Client: The target is a mechanosensitive ion channel from Pikeienuella piscinae, possibly just one domain of it: MPFSSMGTVQNHSRDWVKIKFTFHVPVETDVEKVRKLVKRVGVELLEDPELEGKFIEPMKSQGAVAIKGQSFEIGVKYMCKPGQQFTIRRKAYAALQQAFRNNGIELHRPSITLDSGDPLGVAPG

The starting nanobody, numbered sequentially along its chain, is: QVQLVESGGGLVQAGGSLRLSCAASRRTSSISAMAWFRQAPGKEREFVAKINFIIGYTTYGDSVKGRFTISRDKGKNTVYLQMDSLKPEDTAVYYCAARTIYSDGSGNEGFDYWGQGTQVTVSS

Co-folded model of the target and the binder:
Amino acid sequence: MPFSSMGTVQNHSRDWVKIKFTFHVPVETDVEKVRKLVKRVGVELLEDPELEGKFIEPMKSQGAVAIKGQSFEIGVKYMCKPGQQFTIRRKAYAALQQAFRNNGIELHRPSITLDSGDPLGVAPG
Amino acid sequence: QVQLVESGGGLVQAGGSLRLSCAASRRTSSISAMAWFRQAPGKEREFVAKINFIIGYTTYGDSVKGRFTISRDKGKNTVYLQMDSLKPEDTAVYYCAARTIYSDGSGNEGFDYWGQGTQVTVSS
């Protein structure tokens, strides 16, 4: 998977869910081009009738959130109604992969990292 | 920097069919959507159809829904408008429009690039 989840945040009343995920691009990548492309894809997703009314905040890039070895880690976020985050994620991943492929953005295969959203760290390794 | 060339317009009898084409005249992978609009004499420009290249979704104006079909040529920045069951009220100049991933929404109807239009005349 070229995209890695950074976590899910919900408020106590369950009015909204904020989703963050990341992907990696080579350090020679034009990160401003990536940011604009992710924002454009976010705007275009608002036209998908299956996603009508599900976004509270459209998908957009947070830019490079870290440098990891020879890659930039690019952050992405959106906010949606509870229960809608998985449909949005599926469509967002597909749209981003297509947009990156069509615009010459190479995705680094992420190194294996610990899942940041899994609190099962008590089990023996 | 994107140039759009429409073709396929002409005269057709009511009930007939016509297919319009619009091609981007320079190579670019940056187009994110293409659309058709039309303007009849004495009327405001009307949205006809749009195809979103990013998510694949198509949208139609109410007056043409069920009769017109927008499609794209796979791997090319060319779109088609198949117009079936044509009526005299479909008579208009038909314009192709495009936007890119760099669009900021400031263009006409949200589109930055426009063709010169092609005349469609539907006779009774």
């Amino acid at each position: 998977m070229p995209f890695s989840s950074m976590g899910t945040v919900q408020n106590h009343s369950r009015d909204w869910v904020k989703i963050k995920f990341t992907f990696h691009v080579p350090v020679e990548t034009d990160v401003e081009k990536v940011r604009k492309l992710v924002k454009r894809v976010g705007v275009e997703l608002l036209e998908d009738p299956e996603l009508e009314g599900k976004f509270i905040e459209p998908m957009k890039s947070q830019g490079a959130v870290a440098i990891k070895g020879q890659s930039f880690e690019i952050g992405v976020k959106y906010m949606c109604k509870p229960g809608q985050q998985f449909t949005i994620r599926r469509k967002a991943y597909a749209a981003l992969q297509q947009a990156f492929r069509n615009n010459g953005i190479e995705l680094h295969r992420p190194s294996i990292t610990l899942d940041s959203g899994d609190p099962l760290g008590v089990a023996p390794g | 920097q994107v140039q759009l060339v429409e073709s396929g317009g002409g005269l057709v009898q009511a009930g007939g069919s016509l297919r319009l084409s619009c091609a981007a005249s320079r190579r670019t992978s940056s187009i994110s959507a293409m659309a058709w609009f039309r303007q009849a004499p004495g009327k405001e420009r009307e949205f006809v159809a749009k195809i979103n290249f990013i998510i694949g979704y198509t949208t139609y104006g109410d007056s043409v829904k069920g009769r017109f079909t927008i499609s794209r040529d796979k791997g090319k920045n060319t779109v088609y408008l198949q117009m079936d069951s044509l009526k005299p009220e479909d008579t208009a100049v038909y314009y192709c429009a495009a936007r890119t991933i760099y669009s900021d929404g400031s263009g006409n109807e949200g589109f930055d690039y426009w063709g010169q239009g092609t005349q469609v005349t539907v006779s009774s």

Consultant: Every structure and outcome here comes from computer prediction, not from measurement.

Client: What happens with I54T+Y57D+I101V? The binder's I54 rests against the target's V41 and E44, Y57 against P49, and I101 against L37 and R40.

Consultant: This mutant is predicted to bind far more weakly, so the starting design remains the reference. No reliable complex emerges. Trimming several nonpolar contacts while adding an acid near an acidic patch may be too much, but the replacements cannot be judged separately.

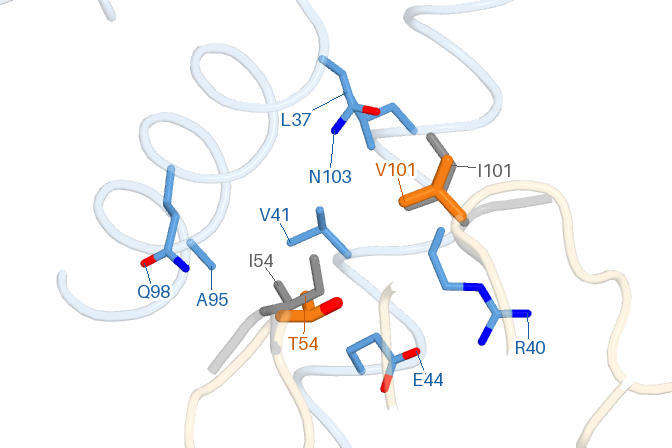
I54T and I101V are overlaid on the earlier pose near target L37, R40, V41 and E44, with old side chains gray, new ones orange and target residues blue. Throughout, dashed lines are the polar contacts of just the one model drawn; the text goes by what most predictions agree on, which may be fewer bonds.

Client: And N52Y? In CDR2, N52 hydrogen-bonds to the target's E44 and E47 and lies against E44.

Consultant: Predicted binding is much weaker, with no dependable placement on the target. Asparagine's compact amide can donate hydrogen bonds to both glutamates, and a bulky ring probably cannot fit the same space.

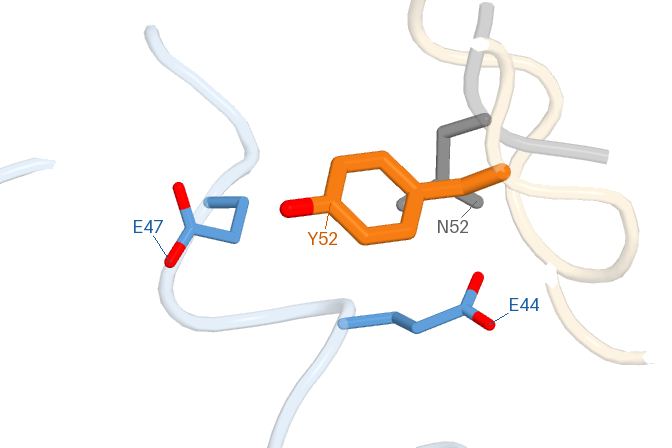
N52Y is shown beside target E44 and E47.

Client: What about I101D, in CDR3, where the isoleucine touches the target's L37 and R40?

Consultant: It is predicted to bind more tightly and becomes the reference. D101 still touches L37 and adds a hydrogen bond to target N103. Binder S30 gains a bond to the backbone of target N102, S32 settles against E44, and I54 trades V41 for A95, while I55 loses contact with E44. The new polar bonds may explain the gain. An acid might suit this lysine- and arginine-rich region, though no salt bridge to R40 appears.

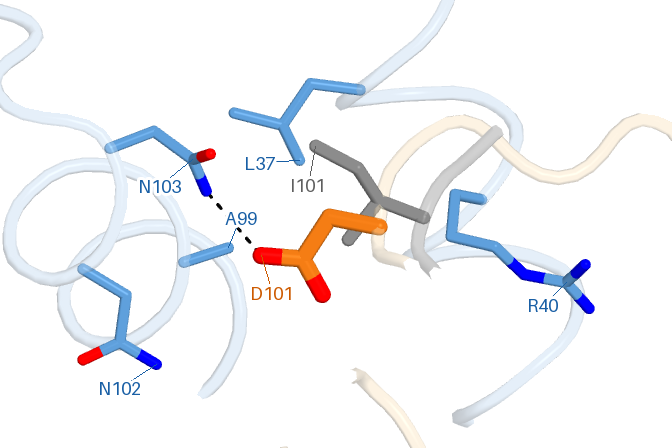
I101D is shown with target L37, R40, N102 and N103.

Client: How does N52K do, replacing the amide that bonds to the target's E44 and E47?

Consultant: The mutant is expected to bind far more weakly, and its position on the target is uncertain. A positive charge looks attractive beside glutamates, but lysine is probably too long for the spacing that asparagine fits.

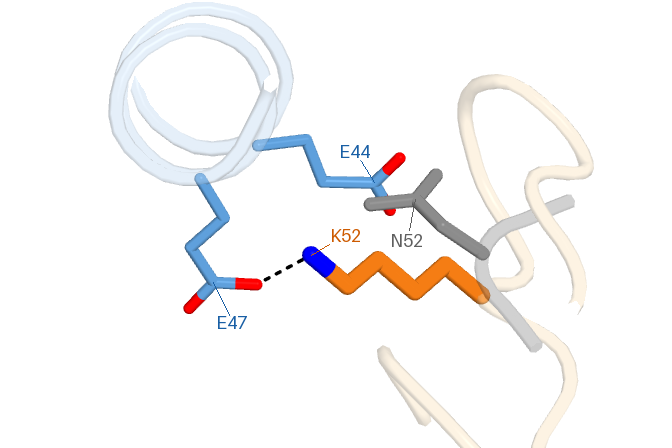
N52K is shown with target E44 and E47.

Client: What of G56N? That CDR2 glycine has no consistent contact with the target.

Consultant: Tighter binding is predicted, so the reference now carries I101D+G56N. N56 makes no lasting contact either. Binder N52 gains a hydrogen bond to the backbone of target E44, and binder Y102 loses contact with target K36. The effect seems indirect, perhaps through the shape of the loop.

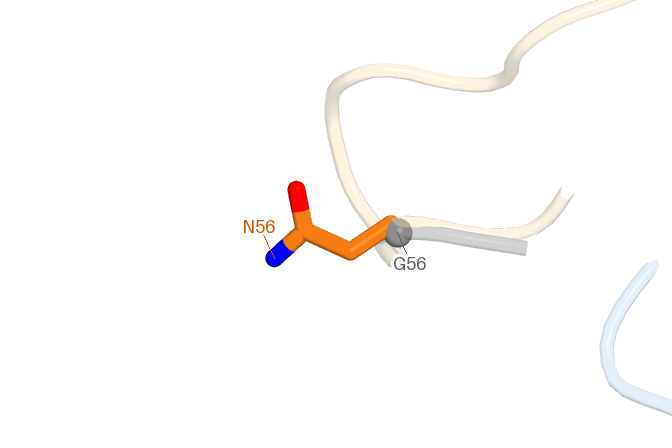
G56N is shown with no target residue near enough to draw.

Client: Next door, the binder's Y57 leans on the target's P49. What does Y57R do?

Consultant: It is predicted to bind more weakly and is not kept. R57 still reaches P49, but binder N52 loses its bond to the E44 backbone. That may contribute in this setting, although the contacts do not clearly explain the drop.

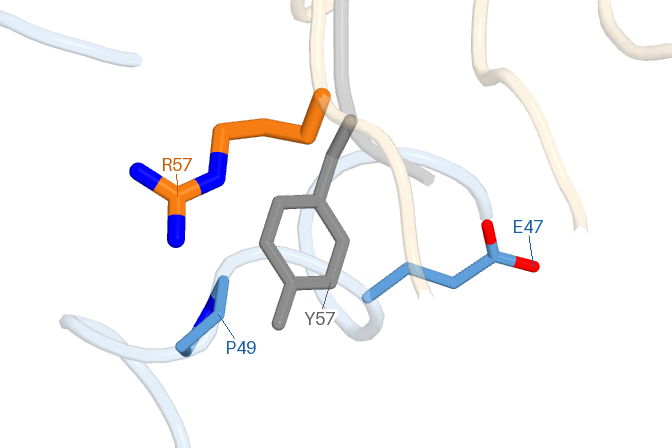
Y57R is shown near target E47 and P49.

Client: And Y102F? In the reference, this CDR3 tyrosine lies against the target's K33, L37 and N103, and hydrogen-bonds to N103.

Consultant: Predicted binding is about the same, and the reference stays. F102 keeps the packing without the hydrogen bond, which suggests that the ring matters more than its hydroxyl. Binder N52 again loses its backbone bond, so that loss alone need not be costly.

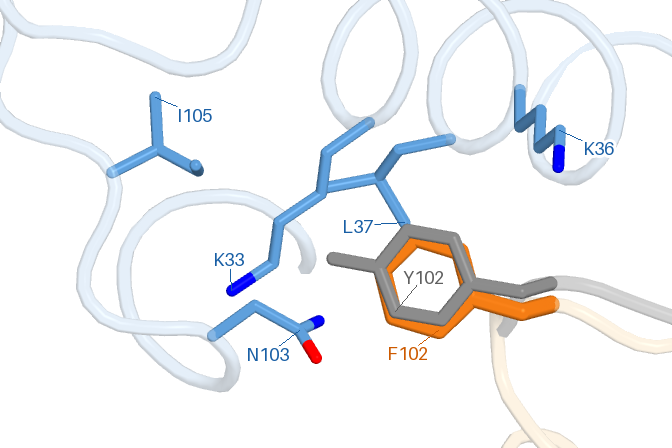
Y102F is shown among target K33, K36, L37 and N103.

Client: Suppose that same ring, against the target's K33, L37 and N103, is replaced through Y102D?

Consultant: The prediction is weaker binding. D102 holds no consistent contact, and binder D101 no longer rests against target N103. Even with lysines nearby, a short acid apparently cannot replace the broad surface of a ring.

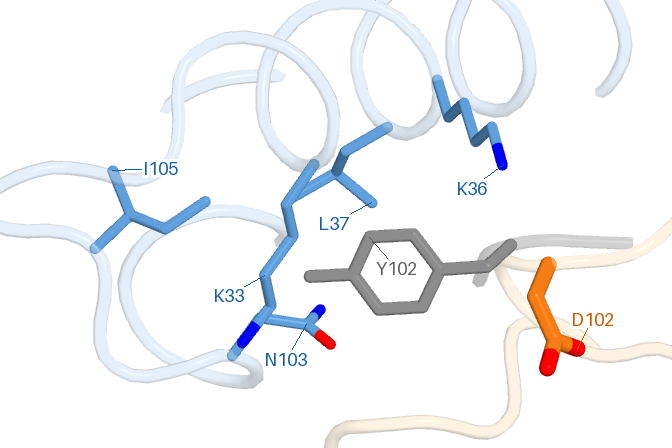
Y102D is shown with target K33, K36, L37 and N103.

Client: In CDR1, S32 touches the target's R40 and E44 and hydrogen-bonds to E44. How does S32I fare?

Consultant: It is predicted to bind much more weakly, and no convincing complex forms. Isoleucine removes the hydroxyl and puts branched, nonpolar bulk against charged residues. Either change could be responsible.

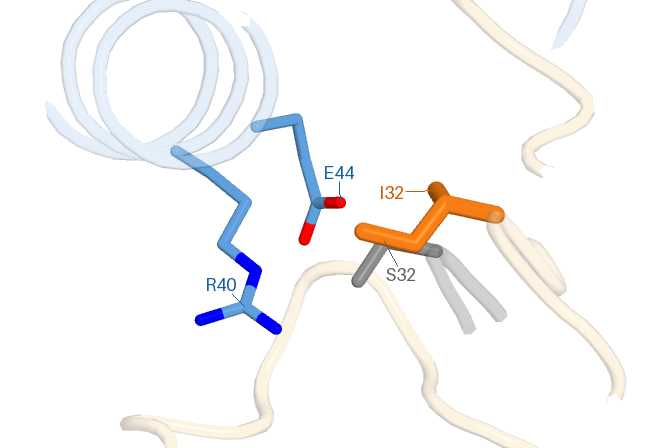
S32I is shown beside target R40 and E44.

Client: What about S30W+N52R+I54Y? The binder's S30 bonds to the backbone of target N102, N52 bonds to E44 and E47, and I54 now touches V41, E44 and A95.

Consultant: Far weaker binding is predicted, without a trustworthy pose. All the new side chains are larger, so crowding is plausible. N52R is a suspect, given tyrosine and lysine there, but this mutant does not isolate it.

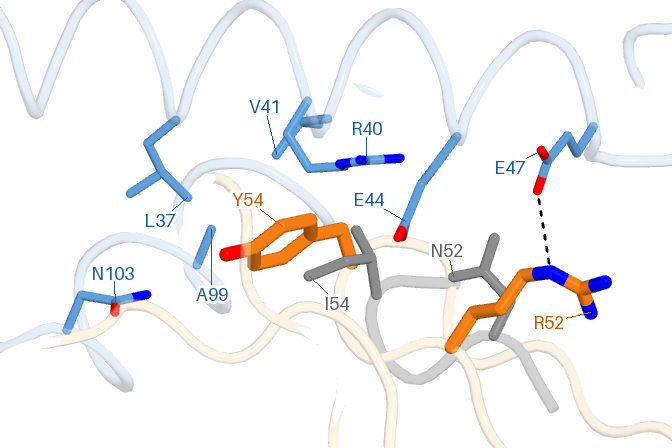
I54Y and N52R are shown near target R40, V41, E44 and E47.

Client: What does Y102R do to the binder's tyrosine contact with target K33, L37 and N103?

Consultant: This mutant is expected to bind much more weakly. R102 finds no stable partner, binder D101 loses its packing and hydrogen bond with target N103, and binder S30 loses its bond to target N102. Like aspartate, arginine gives up the ring, and repulsion from the target's K33 and K36 may add to the cost.

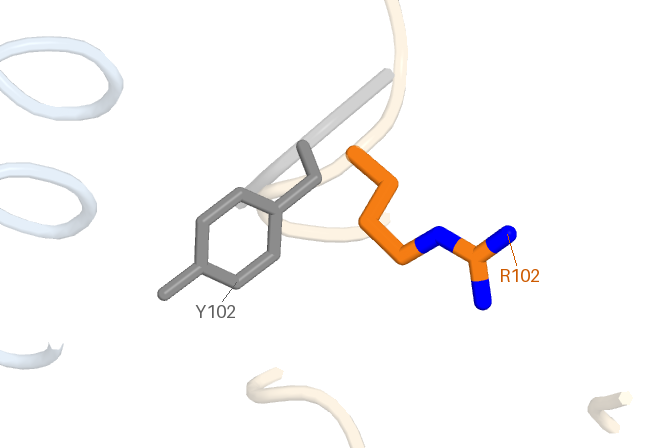
Y102R is shown with the old binder overlaid on the new pose and no target residue near enough to draw.

Client: And R99Y? In CDR3, R99 forms salt bridges with the target's E44 and E47, but also sits near the positive R40.

Consultant: The mutant is predicted to bind more weakly. Y99 lies against R40 and E44 and hydrogen-bonds to E44. Binder I55 regains contact with E44, but S32 loses its hold on that glutamate and I54 leaves A95. The salt bridges seem to be worth more than relief from the nearby like charge.

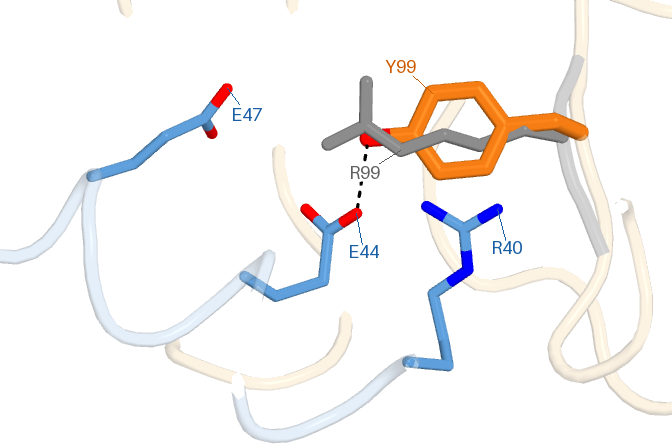
R99Y is shown with target R40, E44 and E47.

Client: How about Y57L+R99G+G105A? The binder's Y57 touches target P49, R99 pairs with E44 and E47, and G105 only grazes R40.

Consultant: Binding is predicted to be far weaker, and the binder has no well-defined position. Glycine cannot make the salt bridges, which is a likely cause, though the other replacements may share the blame.

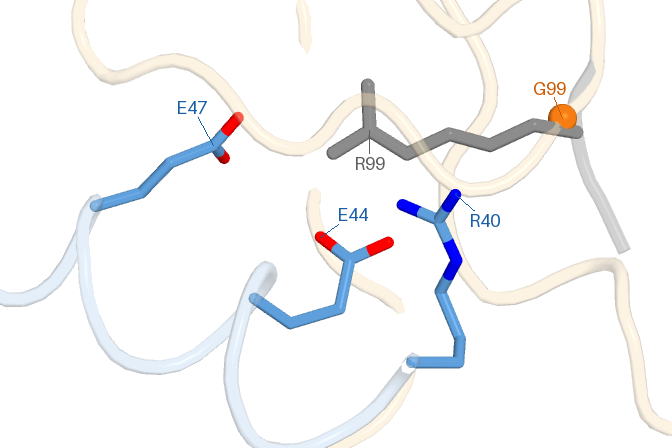
R99G is overlaid on the earlier pose near target R40, E44 and E47.

Client: What happens with S30I+Y57R+N108L? The binder's S30 bonds to the backbone of target N102, Y57 touches P49, and N108 in CDR3 has no regular partner.

Consultant: It is predicted to bind more tightly, and all three replacements enter the reference. I30 nestles against target K33, L37 and N103, R57 keeps the P49 contact, and L108 makes no lasting contact. The backbone of binder T100 gains a hydrogen bond to target R40. Binder D101 picks up K36 but loses L37 and its bond to N103, while I54 leaves A95.

The nonpolar packing of I30 is a plausible source of the gain, but it is never tested alone. Y57R by itself is predicted to weaken binding, so it may be a cost that is outweighed here, or its effect may depend on the other replacements.

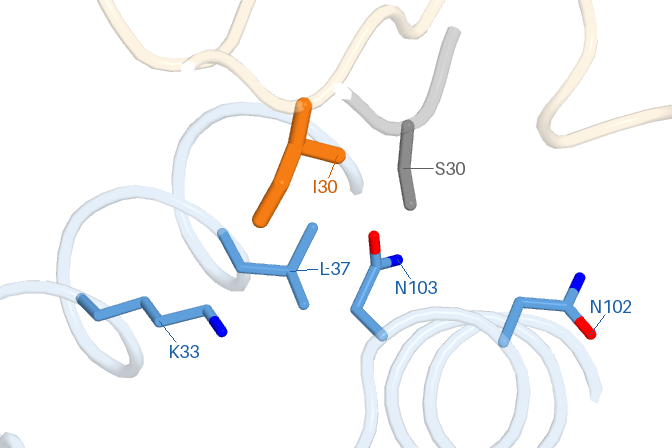
S30I is shown with target K33, L37, N102 and N103.

Client: What does N52K do in this reference, where N52 bonds to the target's E44 and E47 side chains and the E44 backbone?

Consultant: Once more the prediction is much weaker binding, with no reliable complex. The result holds in both backgrounds, which supports the idea that this site needs short, well-placed hydrogen bonds more than extra charge.

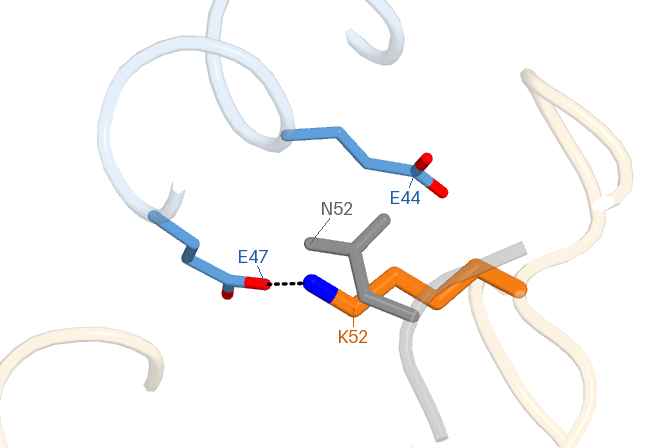
N52K is shown in the updated design beside target E44 and E47.

Client: And R99H, replacing the arginine that bridges to the target's E44 and E47?

Consultant: It is predicted to bind far more weakly, and no dependable pose is found. Histidine is shorter and mostly uncharged at neutral pH, so it probably cannot engage both glutamates. It may also lack the reach that lets tyrosine keep a bond to E44.

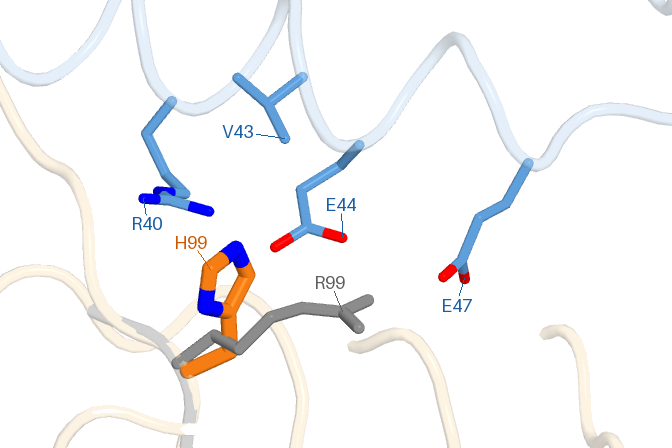
R99H is overlaid on the earlier pose near target R40, E44 and E47.

Client: Which design comes out best overall?

Consultant: The one carrying S30I+G56N+Y57R+I101D+N108L. It is predicted to bind far more tightly than the starting nanobody, with a confidently modelled interface. Its sequence is: QVQLVESGGGLVQAGGSLRLSCAASRRTSIISAMAWFRQAPGKEREFVAKINFIINRTTYGDSVKGRFTISRDKGKNTVYLQMDSLKPEDTAVYYCAARTDYSDGSGLEGFDYWGQGTQVTVSS

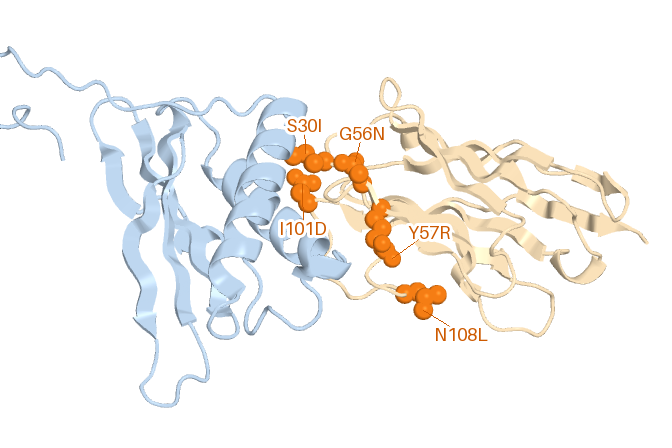
The whole final complex is shown with the target pale blue, the binder pale orange and the side chains that differ from the start as orange spheres.

Client: So what does this target want from a binder?

Consultant: The predictions favor a precise polar fit around the target's helical E44 and E47. That means a small hydrogen-bond donor at binder position 32, asparagine at 52 and arginine at 99. Binder K50 also pairs with E47, though it is never varied. Alongside, binder I54 covers target V41 and E44, and I55 covers L45, E47 and D48, while the backbones of T100 and S103 bond to target R40.

At the target's K33, K36, L37 and N103, the favored design has isoleucine at binder position 30 and aspartate at 101. An aromatic ring is preferred at 102, although it is not among the final design's main contacts. Asparagine at 56 appears to help indirectly, while the individual worth of R57 and L108 in this design is unresolved.

The predictions argue against larger side chains at 52, nonpolar bulk at 32, giving up arginine at 99, and charged residues at 102. Matching the target's charge seems to help only when the side chain also fits.